The target was a PepSY domain-containing protein from Pseudomonadota.

Target sequence: MKKIQSILMVSMLLGTISVPAMADNDERIYRENRNQYITHDKAREIAIESVGGGYVKHDDVDFEYNRQYGAHFEVEVHGQDGREYEIKIDAKTGKVLYKHQDQ

Starting minibinder sequence: QPPSNLSDEEVKEIVEELIEKARQKIGEEKFKEAVYGDGEGDGLDYFQKEFEKQADKYIKEKNLKDKKKAFMFFYNQFMKYVKEKRQQQ

The two are predicted to dock like this:
Amino acid sequence: MKKIQSILMVSMLLGTISVPAMADNDERIYRENRNQYITHDKAREIAIESVGGGYVKHDDVDFEYNRQYGAHFEVEVHGQDGREYEIKIDAKTGKVLYKHQDQ
Amino acid sequence: QPPSNLSDEEVKEIVEELIEKARQKIGEEKFKEAVYGDGEGDGLDYFQKEFEKQADKYIKEKNLKDKKKAFMFFYNQFMKYVKEKRQQQ
């Protein structure tokens, strides 16, 4: 995290830019330990079920590793009820750790 | 229930066509990774991204009234399709 900064003003000036996709520490942790974790697709399924049905955009399933939740997935679900939910799912067990309904 | 007076069967047929268009757009290799892969999060993202585009285009072209509801029904059928393919007989 300490080395993340505005990355590539020069790259944008000189040619076709790839969106700067810097592998962050969380993505690396996932890849190095992936045999211990459920998949992103499984996390998506669990999150949708946890709110009774809904839609998750592509790229709205993120693996995170932090002190508060450990290894977990964060999923934004657009529920069938028209509300949005933030779901955190334990990456090892698939247990729903946190569910918050937006206003 | 189904959006804009579409039957369940009509929604399924529409989604199958949208899936085929998305498959053609992303190519067979990406499609196989998305559908028959080991379930990694990125494996489905390309396929779903293209499906979302096709679904949005269909909804706009057909001027469906309940756009969010229609999209939700299409998405549910899309995810059901992927789940069934991954379960393999």
């Amino acid at each position: 995290m300490k080395k993340i900064q505005s990355i590539l003003m020069v790259s944008m000036l000189l040619g076709t830019i790839s969106v700067p996709a810097m592998a962050d520490n969380d993505e690396r942790i996932y890849r190095e330990n992936r045999n211990q974790y459920i998949t992103h697709d499984k996390a998506r399924e669990i999150a949708i079920e946890s709110v009774g049905g809904g839609y998750v955009k592509h790229d709205d399933v993120d693996f995170e590793y932090n002190r508060q939740y450990g290894a977990h997935f964060e999923v934004e679900v657009h529920g069938q009820d028209g509300r949005e939910y933030e779901i955190k799912i334990d990456a090892k067990t698939g247990k729903v750790l946190y569910k918050h309904q937006d206003q | 229930q189904p959006p804009s007076n579409l039957s369940d069967e009509e929604v399924k047929e529409i989604v199958e066509e949208l899936i085929e268009k998305a498959r053609q757009k992303i190519g067979e290799e990406k499609f196989k990774e998305a559908v028959y892969g080991d379930g990694e999060g990125d494996g489905l993202d390309y396929f779903q991204k293209e499906f979302e585009k096709q679904a949005d285009k269909y909804i706009k072209e057909k001027n469906l009234k309940d756009k969010k509801k229609a999209f939700m029904f299409f998405y549910n059928q899309f995810m059901k399709y992927v789940k069934e393919k991954r379960q393999q007989q």

All structures and binding effects described here were predicted by computation, and none was measured.

The first round made the edit Arg86Lys in helix 4 of the binder, and the variant was predicted to bind far worse than the starting design. Arg86 had formed a salt bridge with target Asp41, whereas with lysine the binder could not be placed reliably on the target. Since both side chains are positive, the result suggested that the bridge depended on arginine's longer reach or its broad guanidinium group. The starting design was retained.

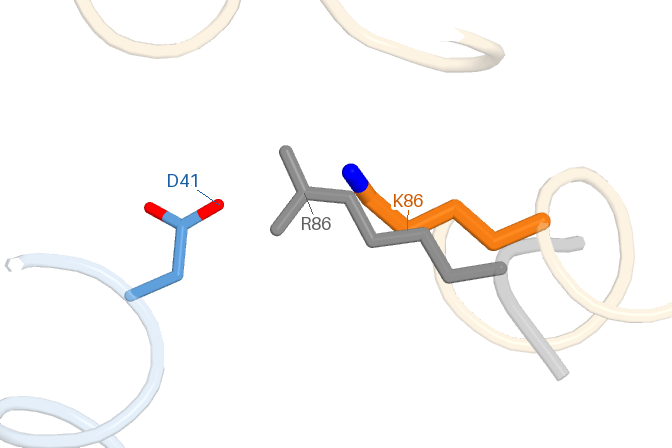
Arg86Lys is shown beside target Asp41, with the old side chain in gray, the new one in orange and the target in blue. Throughout, dashed lines are the polar contacts of just the one model drawn; the text goes by what most predictions agree on, which may be fewer bonds.

Round 2 combined Asp45Ser and Gln48Glu in helix 3 with Asn76Gln in helix 4, and predicted affinity decreased sharply. Binder Asp45 had formed a salt bridge with target Arg44, while Gln48 had hydrogen-bonded to the backbone of target Val56 and rested against His58. Asn76 had only grazed the target. The variant had no dependable binding mode and was discarded. Glutamate cannot donate a hydrogen bond as glutamine does, which may have mattered, but no edit could be blamed individually.

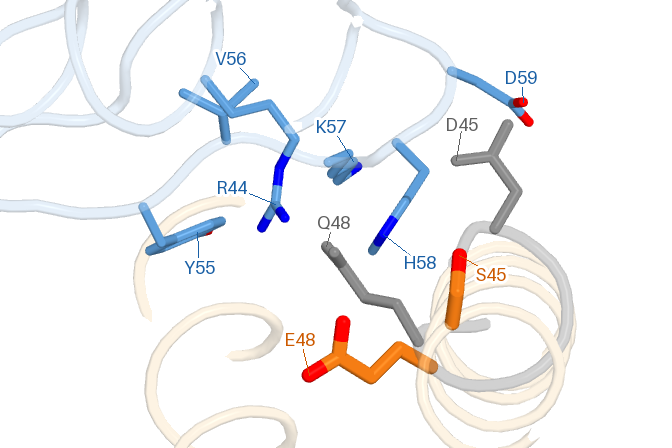
Gln48Glu and Asp45Ser are shown with target Arg44 and the stretch from Tyr55 to Asp59.

In round 3, the loop edit Gly41Asn accompanied Leu44Glu and Glu52Leu in helix 3, a set expected to hurt binding severely. Binder Gly41 had made no lasting contact, but Leu44 had lain against target Asp41, and Glu52 had hydrogen-bonded to both the backbone and side chain of target His58. The modelled complex became uncertain, plausibly because one edit brought a negative charge beside an aspartate and another removed hydrogen bonds. The starting design remained the best so far.

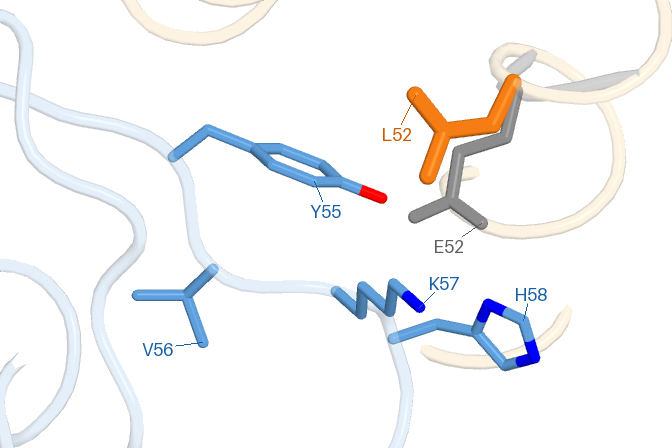
Glu52Leu is overlaid on the earlier design's pose, beside target Tyr55, Val56, Lys57 and His58.

Round 4 introduced Glu40Gln and Gly41Asp in the loop and Gln48Leu in helix 3, and predicted affinity increased. Binder Glu40 had contacted target Tyr30 and Thr39 and formed a salt bridge with Arg34, none of which Gln40 maintained. Instead, the new binder Asp41 hydrogen-bonded to target Tyr30 and His40 and touched Thr39, despite lying near the like charge of target Asp41. Leu48 gave up the hydrogen bond to target Val56 but still lay against His58. Elsewhere, binder Glu52 gained contact with target Lys57, and binder Tyr75 with target Val56. The gains apparently outweighed the losses, although their sources could not be separated, and all three edits were carried forward.

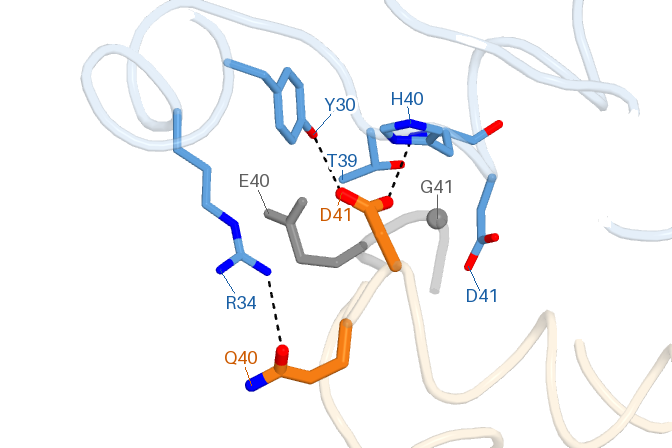
Gly41Asp and Glu40Gln are shown with target Tyr30, Arg34, Thr39, His40 and Asp41.

Gln40Tyr, Leu48Phe and Glu52Phe followed in round 5, giving a variant far inferior by the score to the best design so far. Binder Gln40 had lacked a stable partner, whereas Leu48 and Glu52 had both engaged target His58. No convincing complex emerged with the three aromatic replacements. The two phenylalanines may have crowded the histidine, and neither side chain could supply the glutamate's hydrogen bonds. The edits were dropped.

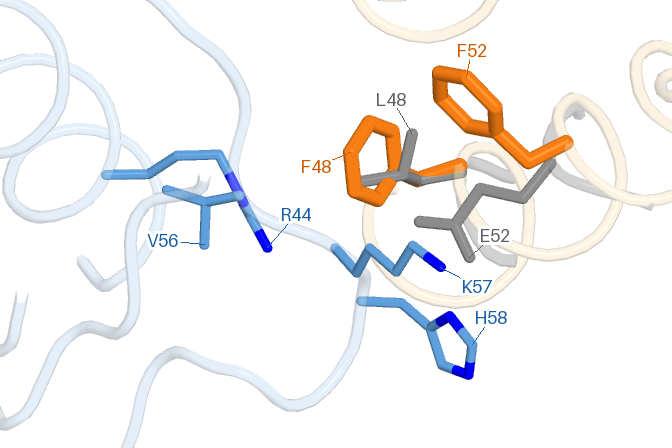
Glu52Phe and Leu48Phe are overlaid on the earlier pose, with target Arg44, Val56, Lys57 and His58.

Round 6 tested Leu48Val alone, and it was predicted to bind much worse. Leucine had leaned on target His58, but with valine the binder's position became unreliable. Valine is also hydrophobic, yet it is shorter and branches next to the backbone, so it may have failed to reach the histidine or suited helix 3 less well. Leu48 was kept.

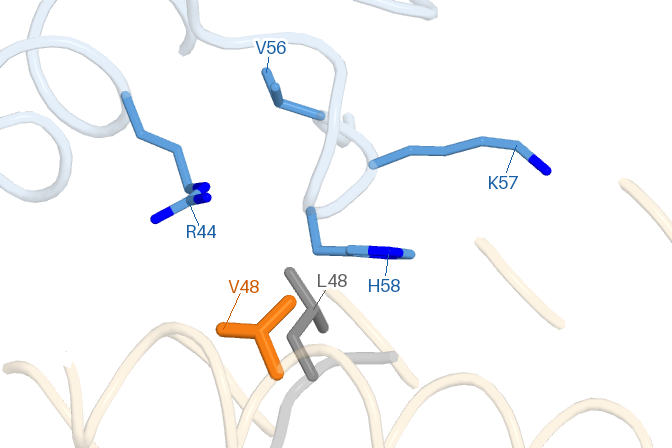
Leu48Val is shown near target Arg44, Val56, Lys57 and His58.

In round 7, Glu52His was joined by Met72Ser and Asn76Ser in helix 4, and predicted affinity decreased greatly. Binder Glu52 had contacted target Lys57 and His58, Met72 had rested on target Tyr55 and Gln80, and Asn76 had merely brushed target Gly54. The variant lacked a well-defined placement and was set aside. Losing the glutamate's hydrogen bonds or the methionine's nonpolar surface could each have contributed.

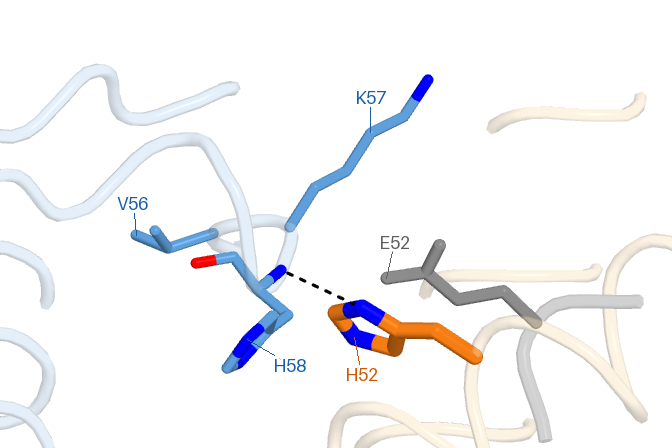
Glu52His is shown beside target Val56, Lys57 and His58.

Round 8 made the single edit Lys60Glu in helix 3, which was expected to help binding. Neither the lysine nor the glutamate touched the target consistently, so the contacts did not explain the gain. Reversing the charge might have altered the binder's internal or long-range electrostatics. This variant became the best design so far.

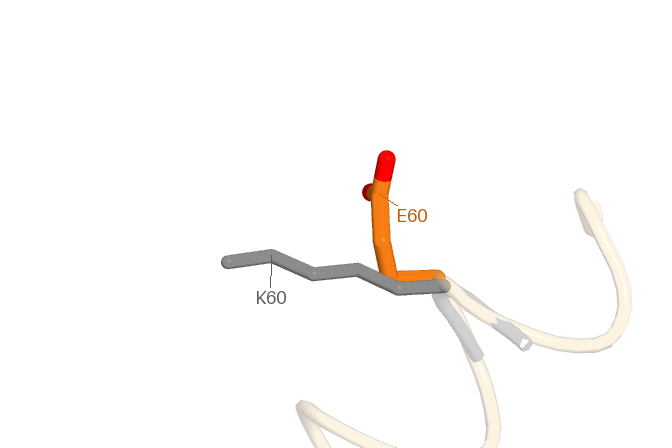
Lys60Glu is shown with no target residue close enough to be drawn.

With Asp45Tyr, also in helix 3, the round 9 variant was predicted to bind better. By this stage binder Asp45 no longer showed its original salt bridge and only skimmed target His58. Tyrosine made fuller contact with both target His58 and Asp59. A large neutral ring probably suited this site because it offered surface to the histidine without placing a negative charge near the aspartate. The edit was carried forward.

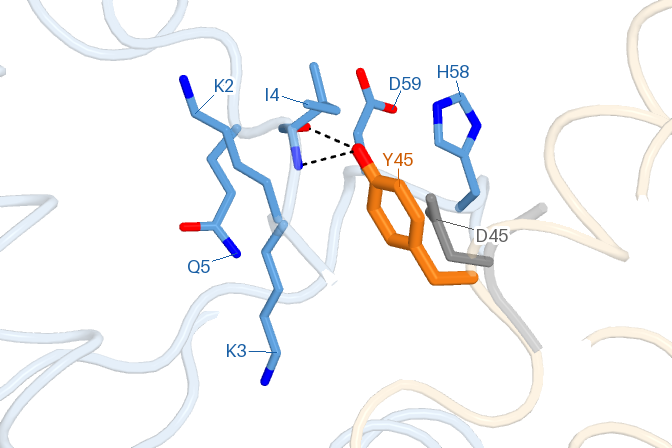
Asp45Tyr is shown with target His58, Asp59 and the segment from Lys2 to Gln5.

Round 10 introduced Asn63Gly in a binder loop, and the result was inferior by the score. Neither residue had a persistent target contact, but the interface shifted elsewhere. Binder Asp42 gained hydrogen bonds to target His40 and the backbone of target Asp41, while binder Asp41, Leu44 and Leu48 lost their packing against target Tyr30, Asp41 and His58, respectively. Glycine's flexibility may have let the binder settle differently, trading useful packing for polar contacts. Asn63 was retained.

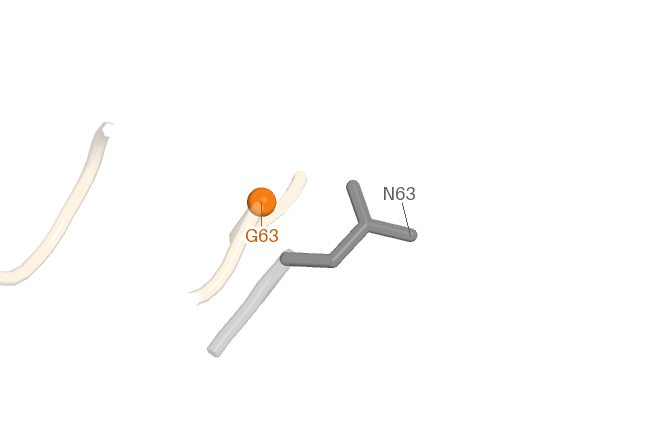
Asn63Gly is shown without target residues, as none lies close enough.

Tyr75Asn, in helix 4, was tested in round 11 and was expected to hurt binding greatly. The tyrosine had lain against target Tyr55 and Val56 and hydrogen-bonded to the Val56 backbone. With asparagine, no trustworthy arrangement of the two proteins was found. Although asparagine can form hydrogen bonds, it probably lacked both the length to reach that backbone and the ring surface to cover the neighbouring residues. The edit was rejected.

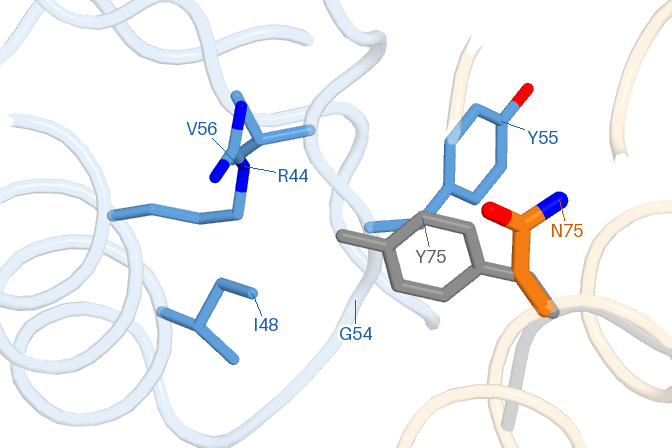
Tyr75Asn is overlaid on the earlier pose, with target Arg44, Ile48, Gly54, Tyr55 and Val56.

Round 12 made the binder loop edit Asp41Phe, and predicted affinity was essentially unchanged. The aspartate had hydrogen-bonded to target Tyr30 and His40 and rested against Tyr30 and Arg34. Phenylalanine instead bonded to target His40 through its own backbone, and binder Gln40 gained contact with target Arg34. The loop thus seemed able to exchange one set of contacts for another. With no clear gain, the aspartate stayed.

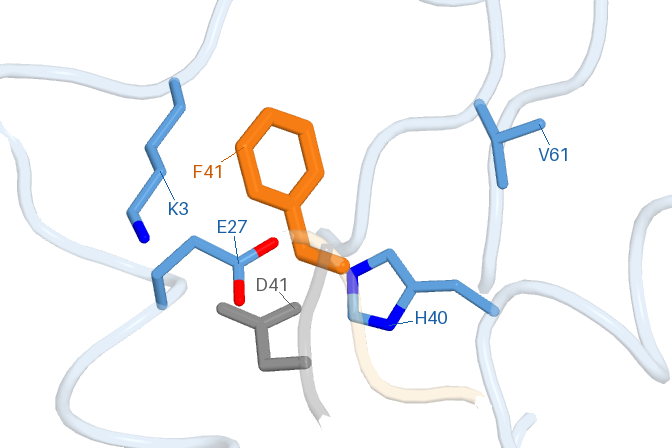
Asp41Phe is shown with the old binder laid onto the new pose, near target Lys3, Glu27, His40 and Val61.

Round 13 combined Gly39Ser in the loop with Tyr46Asp and Lys57Glu in the binder's helix 3, and the variant was superior by the score. The backbone of Gly39 had hydrogen-bonded to target Arg34, and Tyr46 had made glancing contact with target Lys2. Binder Lys57 had no regular partner on the target, nor did any of the new residues, so the contacts left the improvement unexplained. As with Lys60Glu, the binder became more negative, although that effect was not isolated. All three edits were adopted.

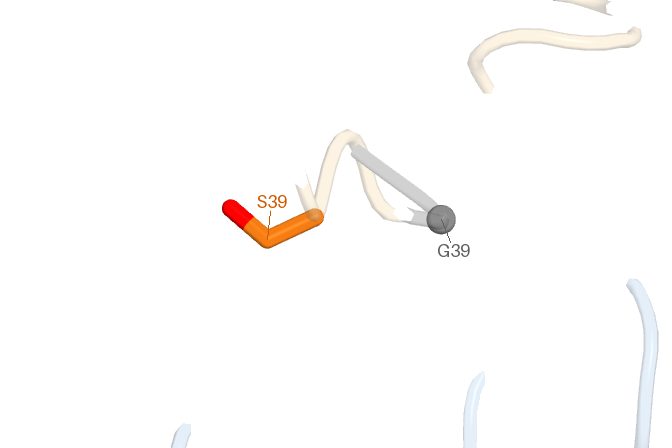
Gly39Ser is shown with the old binder laid onto the new pose and no target residue near enough to draw.

In round 14, Arg86Met caused a large decrease in predicted affinity. Arginine had still been paired with target Asp41, and its long but uncharged replacement left the binding mode unresolved. Together with the lysine result, this suggested that neither length nor positive charge sufficed alone, and that the aspartate favored the guanidinium group itself. Arg86 was kept.

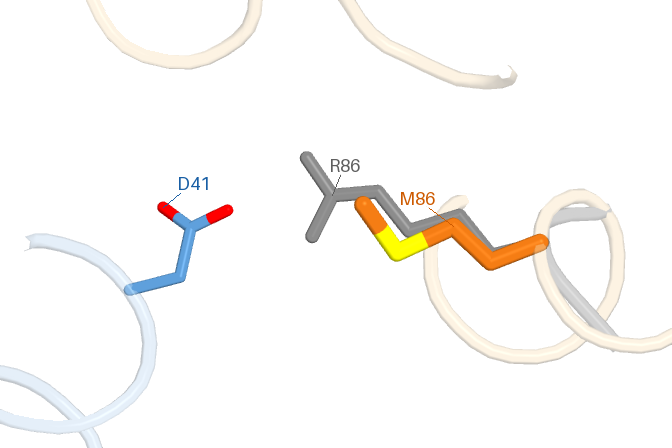
Arg86Met is overlaid on the earlier pose beside target Asp41.

The binder edits Asp41Val, Glu52Met and Phe71Ala made up round 15, and the variant was predicted to bind far worse. Binder Asp41 had by then only marginal contact with target Tyr30 and Arg34. Glu52, however, had kept its hydrogen bonds to target His58, and Phe71 in helix 4 had sat against target Tyr55. No reliable complex was obtained, perhaps because a polar anchor and an aromatic contact were removed together. The best design so far was unchanged.

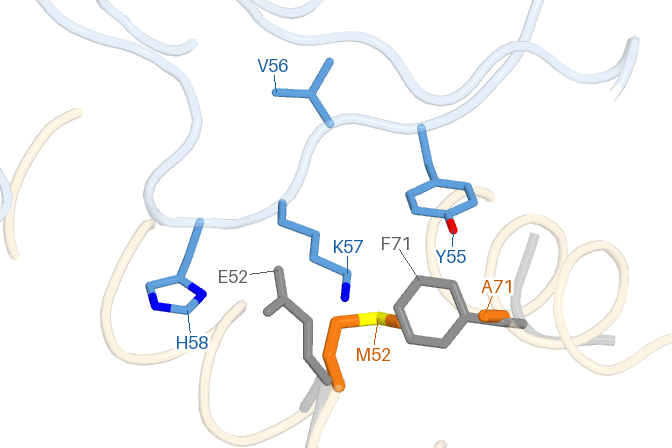
Glu52Met and Phe71Ala are overlaid on the earlier pose, with target Tyr55 through His58.

Round 16 brought together Gln40Met, Leu48Gly and Glu52Met, and the set was far inferior by the score. Binder Gln40 had scarcely reached target Arg34, whereas Leu48 and Glu52 had both held target His58. The variant could not be positioned with confidence and was discarded. Glycine removes the side chain and tends to weaken helices, and methionine cannot reproduce a carboxylate's hydrogen bonds, so disruption around His58 was a likely cause.

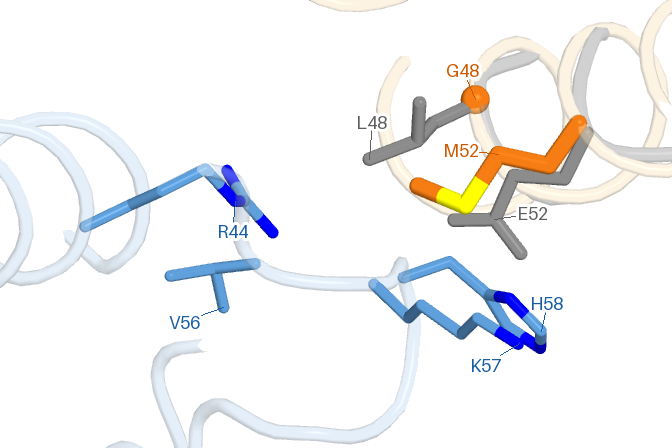
Glu52Met and Leu48Gly are overlaid on the earlier pose, with target Arg44, Val56, Lys57 and His58.

The best design overall was that of round 13, which carried Gly39Ser, Glu40Gln, Gly41Asp, Asp45Tyr, Tyr46Asp, Gln48Leu, Lys57Glu and Lys60Glu. It was predicted to bind far better than the starting design, and its interface was modelled with confidence.

Final sequence: QPPSNLSDEEVKEIVEELIEKARQKIGEEKFKEAVYGDSQDDGLYDFLKEFEKQADEYIEEKNLKDKKKAFMFFYNQFMKYVKEKRQQQ

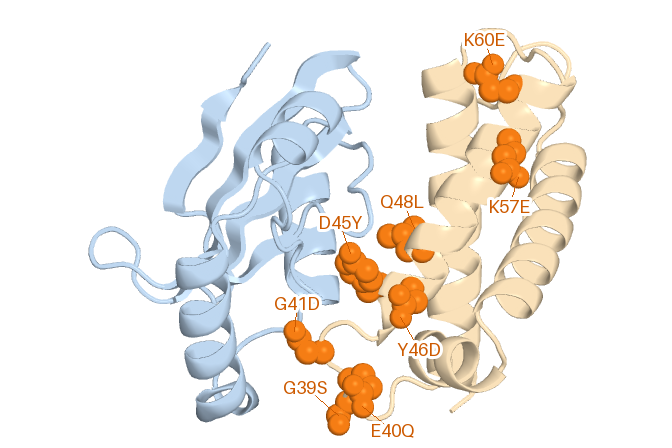
The whole final complex is shown with the target in pale blue, the binder in pale orange and the side chains that differ from the start as orange spheres.

Overall, the predictions favored a binder that covered the target loop from Tyr55 to Asp59 with two helices. In helix 3, Tyr45, Leu48, Lys49 and Glu52 gathered around target His58. Position 45 favored an aromatic ring over aspartate, and position 48 favored leucine over the shorter valine. Position 52 appeared to need a hydrogen-bonding glutamate, although its replacements always came with other edits. In helix 4, the large side chains of Phe71, Met72 and Tyr75 covered target Tyr55, with Tyr75 also bonding to the backbone of target Val56. Of these three, only Tyr75 was tested alone.

At target Asp41, the predictions favored arginine at binder position 86, with nonpolar Leu44 alongside and binder Asp42 against the adjacent target His40. The binder loop at positions 39 to 41 was more tolerant, and acidic residues away from the interface accompanied predicted gains. The changes to avoid were replacing Arg86, even with lysine, shortening Leu48 or Tyr75, placing glycine at position 63, and making combined edits that removed Glu52 or trimmed the side chains over target Tyr55.